# Reading a nanobody interface, swap by swap

The starting design is a 112-residue nanobody (VHH), modelled with its CDR2 lying along a helical face of a DUF4406 domain-containing protein from a Clostridiales bacterium.

Target: MNADNLIVKLKQIQLGILPAESITEDVDPLIELLELLTIERISVPPAGENSVFIAGDISGHMDVLLRRNLDAENLLKRHGHKVLNPLTIIPEKTGWQPAMRICLQALIKNCSSIALYPDWNKSRDAQVQFLLASQLGYNVIRL

Starting nanobody: EVQLVESGGGLVQAGGSLRLSCVASGITSLSYAMAWYRQPPGNERDWVATIVPRATAYADSVKGRFTVSRDNAKNTLYLQMNSLEPEDTATYYCWDYNRHIWGQGTLVTVSS

This is the structural model for those sequences.
């Protein structure tokens, strides 16, 4: 039983077309699908869909970087955007490569736009983030 | 169910200090990013401070007077508030960035 067939059955039960007992054989496939979806949701930050990713350094003078990103986040939210601030999703004691992987996963899964600081092209991290976003056709917002 | 519960608010005279706590239950750890916000009477909720694993940041109005910290063993976020001013009067909320949940708030009143 694939996920589409289960969805159809569940909708038919919700609409009263099928009785709830009709999914007894489907319980194991439903559990498997829910577990798969749960795993993917755990690996994806809950920053909201179609968010704006703030490009920039993810290491360095972290207090300065965090403040700068929070200011940009507030500006973007005032203009009606949902925002993904990469500095809020990096775990403790995470090296640059794993941290960048986490940030790029969030860029791909949760965002459709990328916000660039005026000096983004002086930042290796921002260049990596922008290269991916530009190849995937993201909207670009200049800060 | 994950819940955030703030405590430590109250009435204090200007120049005094308070320490707010935000305790998370229903989880084994706080999220990587936690924040404090405040809502002055009749106003919108304003950002106060944010803590992430390697950084903290503060609104200009509280920098130097407030300190955000956390105790992961207790699943508790703290806000130490010193040199309190009447303008600090507000309901204080903790915010979990990764789970997108608010606490219920604790009222702080600073009298002249």
């Amino acid at each position: 039983m694939n996920a589409d067939n289960l969805i159809v059955k569940l909708k038919q039960i919700q609409l009263g077309i099928l009785p709830a007992e009709s999914i007894t054989e489907d319980v194991d496939p439903l559990i498997e699908l829910l577990e798969l979806l749960t795993i993917e949701r755990i690996s994806v930050p809950p920053a909201g869909e179609n968010s704006v990713f703030i490009a920039g350094d993810i290491s360095g003078h972290m207090d300065v970087l965090l403040r700068r990103n929070l200011d940009a986040e507030n500006l973007l939210k005032r203009h009606g955007h949902k925002v993904l601030n990469p500095l809020t999703i990096i775990p403790e004691k995470t090296g640059w490569q794993p941290a960048m992987r986490i940030c790029l996963q969030a860029l791909i899964k949760n965002c459709s736009s990328i916000a660039l600081y005026p000096d983004w092209n002086k930042s290796r991290d921002a260049q990596v983030q922008f290269l991916l976003a530009s190849q995937l056709g993201y909207n670009v917002i200049r800060l | 169910e994950v819940q955030l519960v703030e405590s430590g608010g109250g009435l204090v005279q200007a120049g005094g200090s308070l320490r707010l706590s935000c305790v998370a239950s229903g989880i084994t750890s706080l999220s990587y990013a936690m924040a404090w916000y405040r809502q002055p009477p009749g106003n919108e909720r304003d950002w106060v401070a944010t803590i992430v694993p390697r950084a903290t940041a503060y609104a200009d109005s509280v920098k130097g007077r407030f300190t955000v910290s956390r105790d992961n063993a207790k699943n508790t976020l703290y806000l130490q508030m010193n040199s309190l001013e009447p303008e600090d009067t507000a309901t204080y909320y903790c915010w979990d960035y990764n789970r997108h949940i608010w606490g219920q708030g604790t009222l702080v009143t600073v009298s002249s």

All structures here are computed, and every effect on binding is a prediction, not a measurement. Numbering runs sequentially along each chain rather than following an antibody scheme.

CDR2 and neighboring framework residues cover the target's Met62, Asp63, Leu66, Arg67 and Leu70. CDR1, CDR3 and the CDR2 residue Pro53 meet the target's stretch from Thr88 to Glu92, while CDR3 also reaches target Pro46. Each round alters the current lead, the best design so far.

## Round 1: A33L+P53Y

Does A33L+P53Y leave binding intact?

Prediction: No, it impairs binding severely. The binder's Ala33 rests on target Thr88, and its Pro53 on target Pro91 and Glu92. The variant has no reliable pose. Added bulk or lost proline rigidity could be responsible.

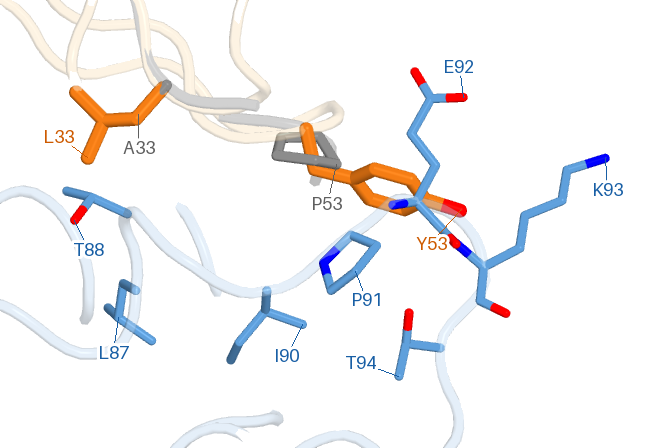
A33L+P53Y laid onto the lead's pose near target Thr88, Pro91 and Glu92, with old side chains gray, new ones orange and target residues blue. Throughout, dashed lines are the polar contacts of just the one model drawn; the text counts only contacts that most of the models share.

## Round 2: R54K

Is the R54K variant worse at binding than the current lead?

Prediction: Yes, far worse. Arg54 in CDR2 lies against target Met62, and with lysine the complex cannot be modelled confidently. Positive charge alone seems insufficient, so arginine's reach or flat, hydrogen-bonding tip may matter.

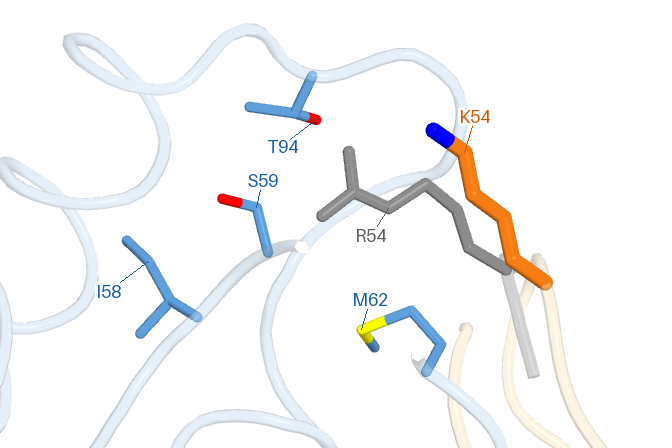
R54K beside target Ile58 and Met62.

## Round 3: A57S

Would the A57S variant outcompete the current lead for the target?

Prediction: No, plausibly it would lose by a wide margin. The binder's Ala57 nestles against target Leu66 and Arg67. Serine yields no dependable pose, perhaps because its hydroxyl lands in a tight, largely nonpolar spot.

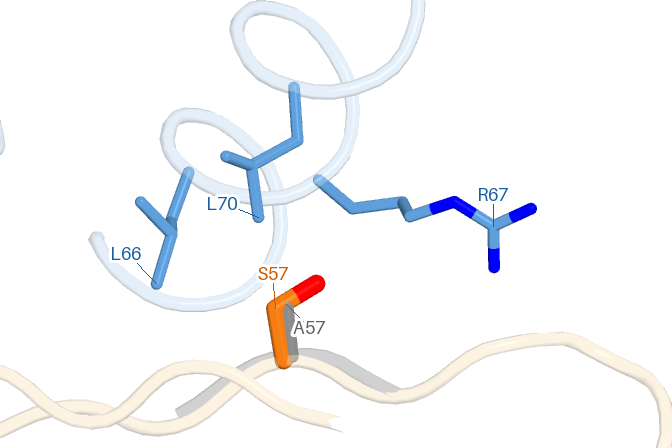
A57S laid onto the lead's pose beside target Leu66, Arg67 and Leu70.

## Round 4: H100R

What's the binding verdict on H100R?

Prediction: Unfavorable, with weaker binding. Both histidine and arginine at this CDR3 position touch target Pro46, so the contacts do not explain the decline.

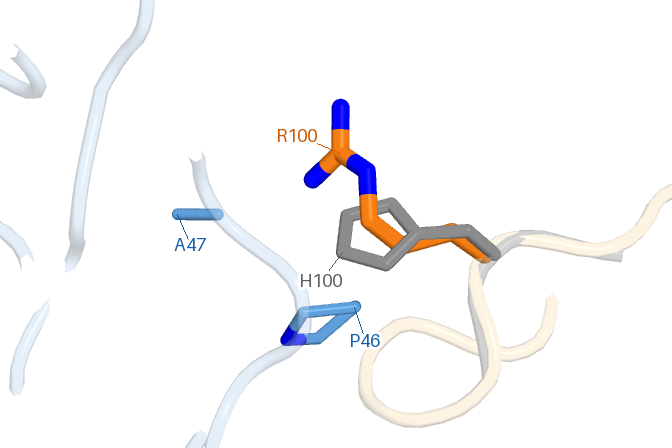
H100R near target Pro46 and Ala47.

## Round 5: R54L

Does R54L leave binding intact?

Prediction: No, it greatly impairs it. Leucine might seem a natural partner for target Met62, which the binder's Arg54 touches, yet the variant finds no credible placement. Hydrophobicity apparently cannot replace what arginine supplies.

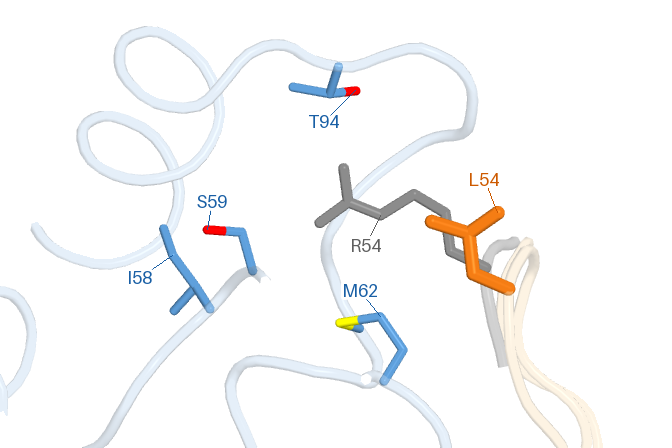
R54L beside target Ile58 and Met62.

## Round 6: Y32F+R54I

Is the Y32F+R54I variant worse at binding than the current lead?

Prediction: Yes, much worse. Tyr32 in CDR1 covers target Ile90 and Pro91, and phenylalanine removes only its hydroxyl. Isoleucine replaces the arginine beside target Met62. The resulting pose is uncertain. Earlier rounds make losing Arg54 the likelier cause, though neither swap is isolated.

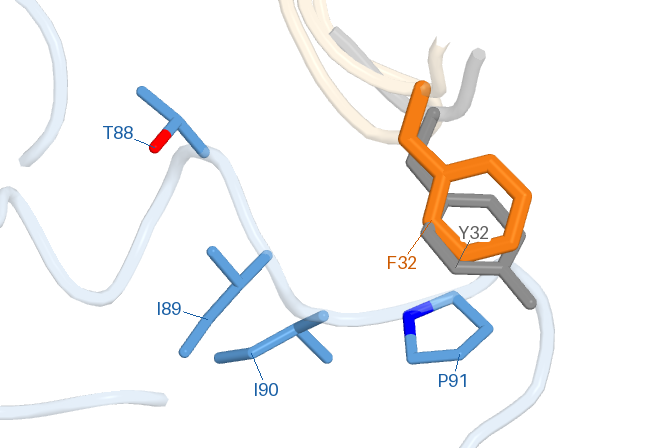
Y32F near target Ile89, Ile90 and Pro91.

## Round 7: T50G+A59L

Would the T50G+A59L variant outcompete the current lead?

Prediction: No, plausibly it would lose heavily. Glycine removes the side chain with which the binder's Thr50 meets target Leu70, while binder Ala59 has no consistent target contact. No trustworthy pose emerges. Lost packing is a possible cause, but leucine could also disturb the nanobody itself.

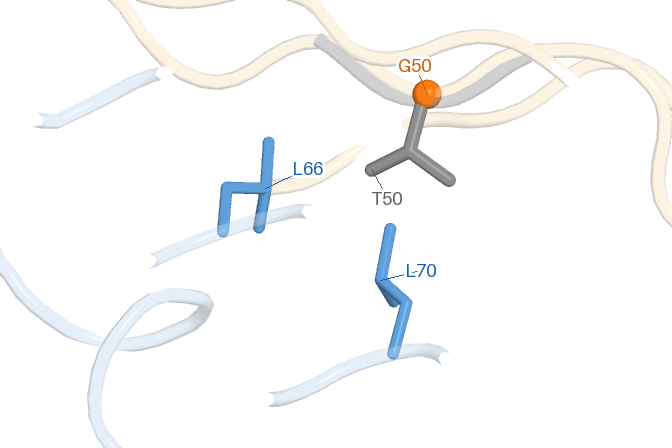
T50G laid onto the lead's pose beside target Leu66 and Leu70.

## Round 8: A55S+A57P

What's the binding verdict on A55S+A57P?

Prediction: Unfavorable, with much weaker binding. Both CDR2 alanines sit on the target helix, Ala55 against its Met62, Asp63 and Leu66, and Ala57 against its Leu66 and Arg67. The variant cannot be placed reliably. Serine adds polarity and proline constrains the backbone, and either might spoil the fit.

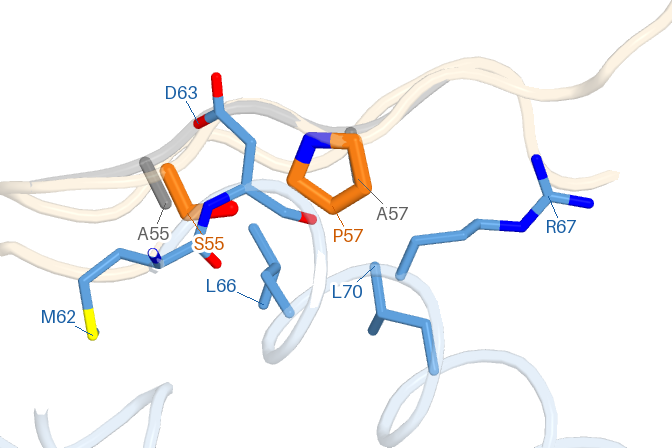
A55S+A57P laid onto the lead's pose along target Met62, Asp63, Leu66 and Arg67.

## Round 9: A55E+Y58F

Does A55E+Y58F leave binding intact?

Prediction: No, it sharply impairs it. Glutamate at binder position 55 would bring bulk and negative charge next to target Asp63. The binder's Tyr58 hydrogen-bonds to target Arg67 through its backbone, which phenylalanine retains. That makes glutamate the stronger suspect, although no convincing pose is available to check.

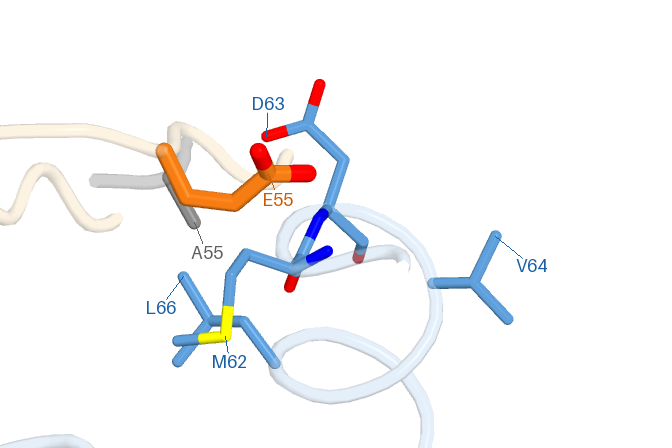
A55E laid onto the lead's pose near target Met62, Asp63 and Leu66.

## Round 10: Y32M

Is the Y32M variant worse at binding than the current lead?

Prediction: No, it's better. The binder's Met32 keeps tyrosine's contacts with target Ile90 and Pro91 and adds Ile89. Elsewhere, binder Val52 now reaches target Thr88, and binder Arg54 reaches target Ile90. A flexible, nonpolar chain may follow this hydrophobic loop more closely than a rigid ring does. Y32M is carried forward.

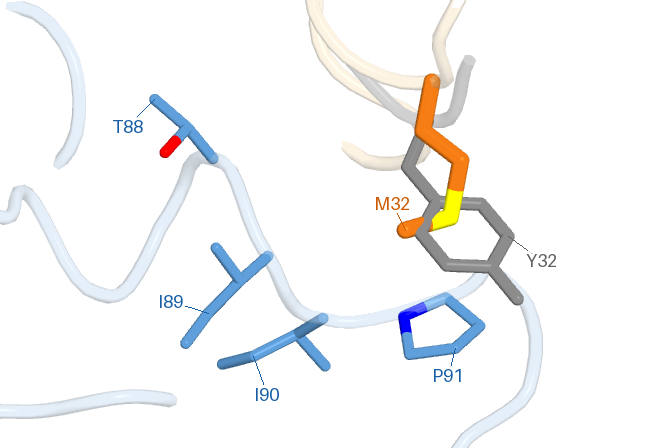
Y32M against target Ile89, Ile90 and Pro91.

## Round 11: A55M+N98L

Would the A55M+N98L variant outcompete the current lead?

Prediction: No, plausibly it would fall far behind. The binder's Asn98, initially hydrogen-bonded to the backbone of target Thr88, has no stable contact in this lead. Binder Ala55 still meets target Met62, Asp63 and Leu66. The variant's placement is unresolved, and methionine may crowd the helix, but leucine could share the blame.

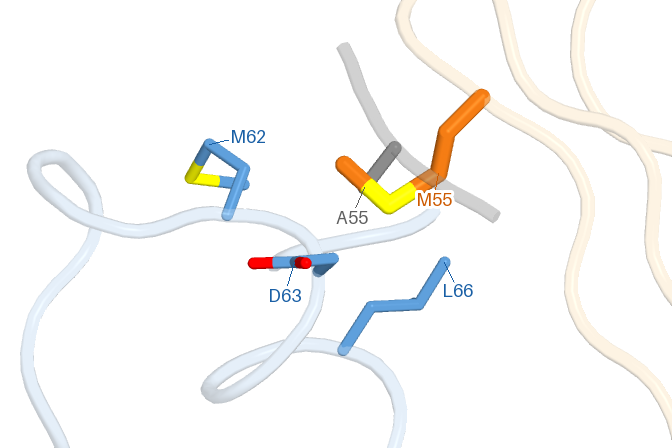
A55M beside target Met62, Asp63 and Leu66.

## Round 12: R54L

What's the binding verdict on R54L now that the lead carries Met32?

Prediction: Unfavorable, with weaker binding. Here the binder's Arg54 hydrogen-bonds to the backbone of target Ile58 and touches target Met62 and Ile90. Leucine keeps only Met62. This suggests that arginine earns its place by combining a long packing surface with a polar tip.

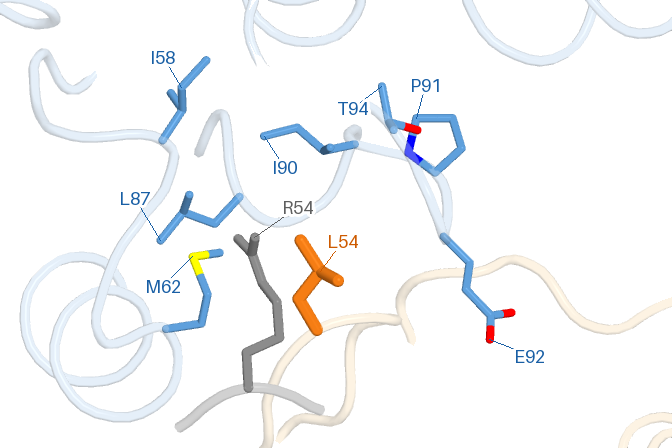
R54L among target Ile58, Met62 and Ile90.

## Round 13: A57W

Does A57W leave binding intact?

Prediction: No, it impairs binding badly. Tryptophan probably cannot fit where the binder's Ala57 meets target Leu66 and Arg67, and no reliable pose results. Together with the serine and proline variants, this points to a site suited to a plain methyl group.

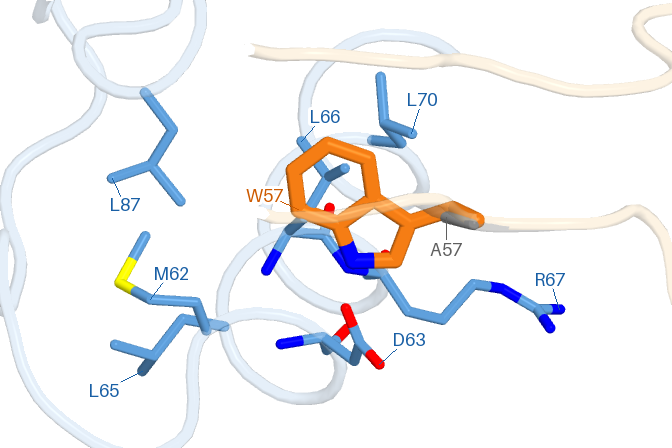
A57W laid onto the lead's pose beside target Leu66, Arg67 and Leu70.

## Round 14: V52T+Y97K

Is the V52T+Y97K variant worse at binding than the current lead?

Prediction: No, it's better. Threonine, shaped much like valine, keeps binder position 52 against target Leu66 and Thr88. Lys97 in CDR3 retains tyrosine's contact with target Thr88 and adds a salt bridge to target Glu73, although the like-charged target Lys77 is close. Binder Ala55 loses touch with target Asp63. The salt bridge is a plausible source of the gain, but the swaps are not tested separately. Both are carried forward.

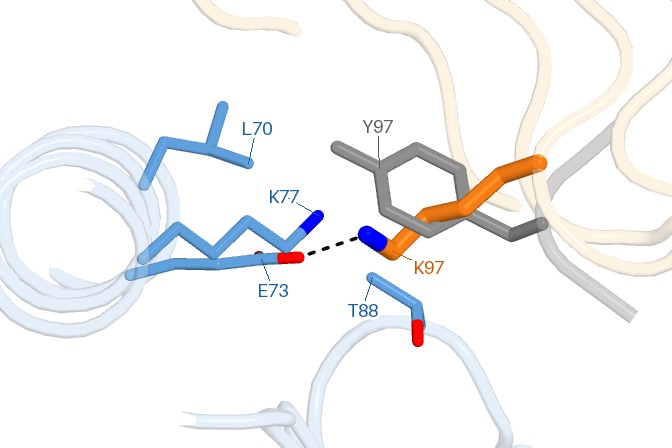
Y97K near target Glu73, Lys77 and Thr88.

## Round 15: A33T

Would the A33T variant outcompete the current lead?

Prediction: No, plausibly it would lose by a long way. The binder's Ala33 abuts target Thr88, and threonine leaves the model without a dependable pose. As with leucine in round 1, anything larger than alanine may lack room.

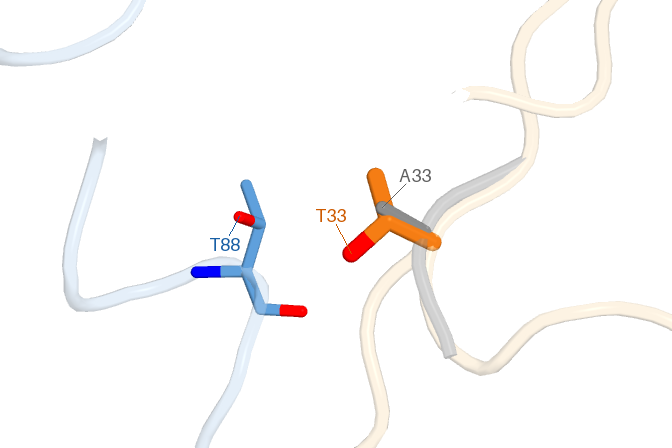
A33T laid onto the lead's pose beside target Thr88.

## Round 16: T52V+T56K

What's the binding verdict on T52V+T56K?

Prediction: Favorable, with stronger binding. The binder's restored Val52 touches target Leu66 and Thr88, as threonine did. Its Lys56 keeps the backbone hydrogen bond to target Asp63. These unchanged contacts do not explain the gain. Valine may suit the leucine better, or lysine may feel the aspartate's charge, though no salt bridge appears. Both swaps are kept.

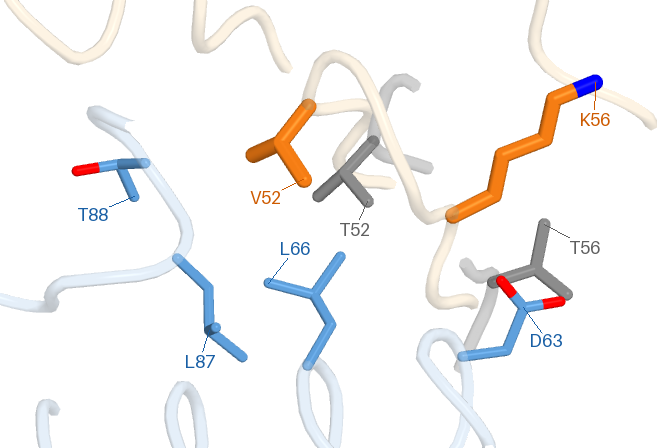
T52V+T56K near target Asp63, Leu66 and Thr88.

## The resulting design

The best design overall carries Y32M+T56K+Y97K. It has a confidently modelled interface and is predicted to bind far better than the starting nanobody.

Final nanobody: EVQLVESGGGLVQAGGSLRLSCVASGITSLSMAMAWYRQPPGNERDWVATIVPRAKAYADSVKGRFTVSRDNAKNTLYLQMNSLEPEDTATYYCWDKNRHIWGQGTLVTVSS

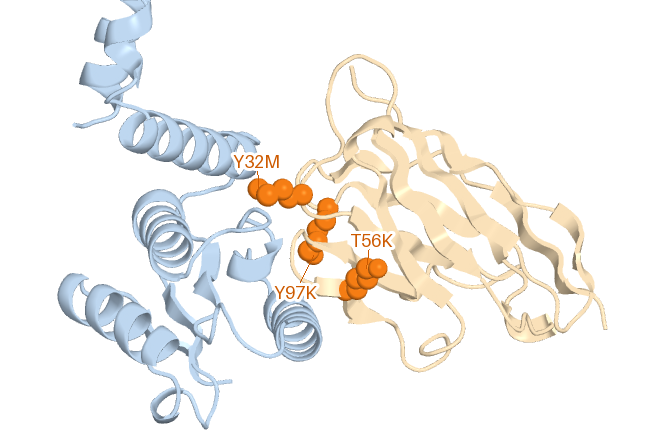
The whole final complex, with the target pale blue, the binder pale orange and side chains that differ from the start as orange spheres.

## What this target wants from a binder

Along the target's Met62 to Leu70 helix, the predictions favor a close fit with small side chains: alanine at binder position 57, and probably at 55, flanked by Thr50 and Val52. Binder Trp47 covers target Arg67 and Leu70, and binder Asp60 forms a salt bridge with Arg67. The backbones of binder Lys56 and Tyr58 hydrogen-bond to target Asp63 and Arg67, respectively.

Against the target's Thr88 to Glu92 stretch, the models favor a flexible, nonpolar methionine at binder position 32, which in the final design touches target Ile42, Ile89 and Pro91. Binder Ala33 and Pro53 complete that patch. Binder position 54 is best served by arginine, which reaches the backbone of target Ile58. Lysine at binder position 97 pairs with target Glu73, though its benefit, like that of Lys56, appears only alongside another swap.

The predictions argue against enlarging the binder's Ala33, adding bulk or polarity at Ala57, replacing Arg54 even with lysine, and putting arginine at position 100. Changes at binder positions 50, 53 and 55 also look risky, although that evidence comes only from paired swaps.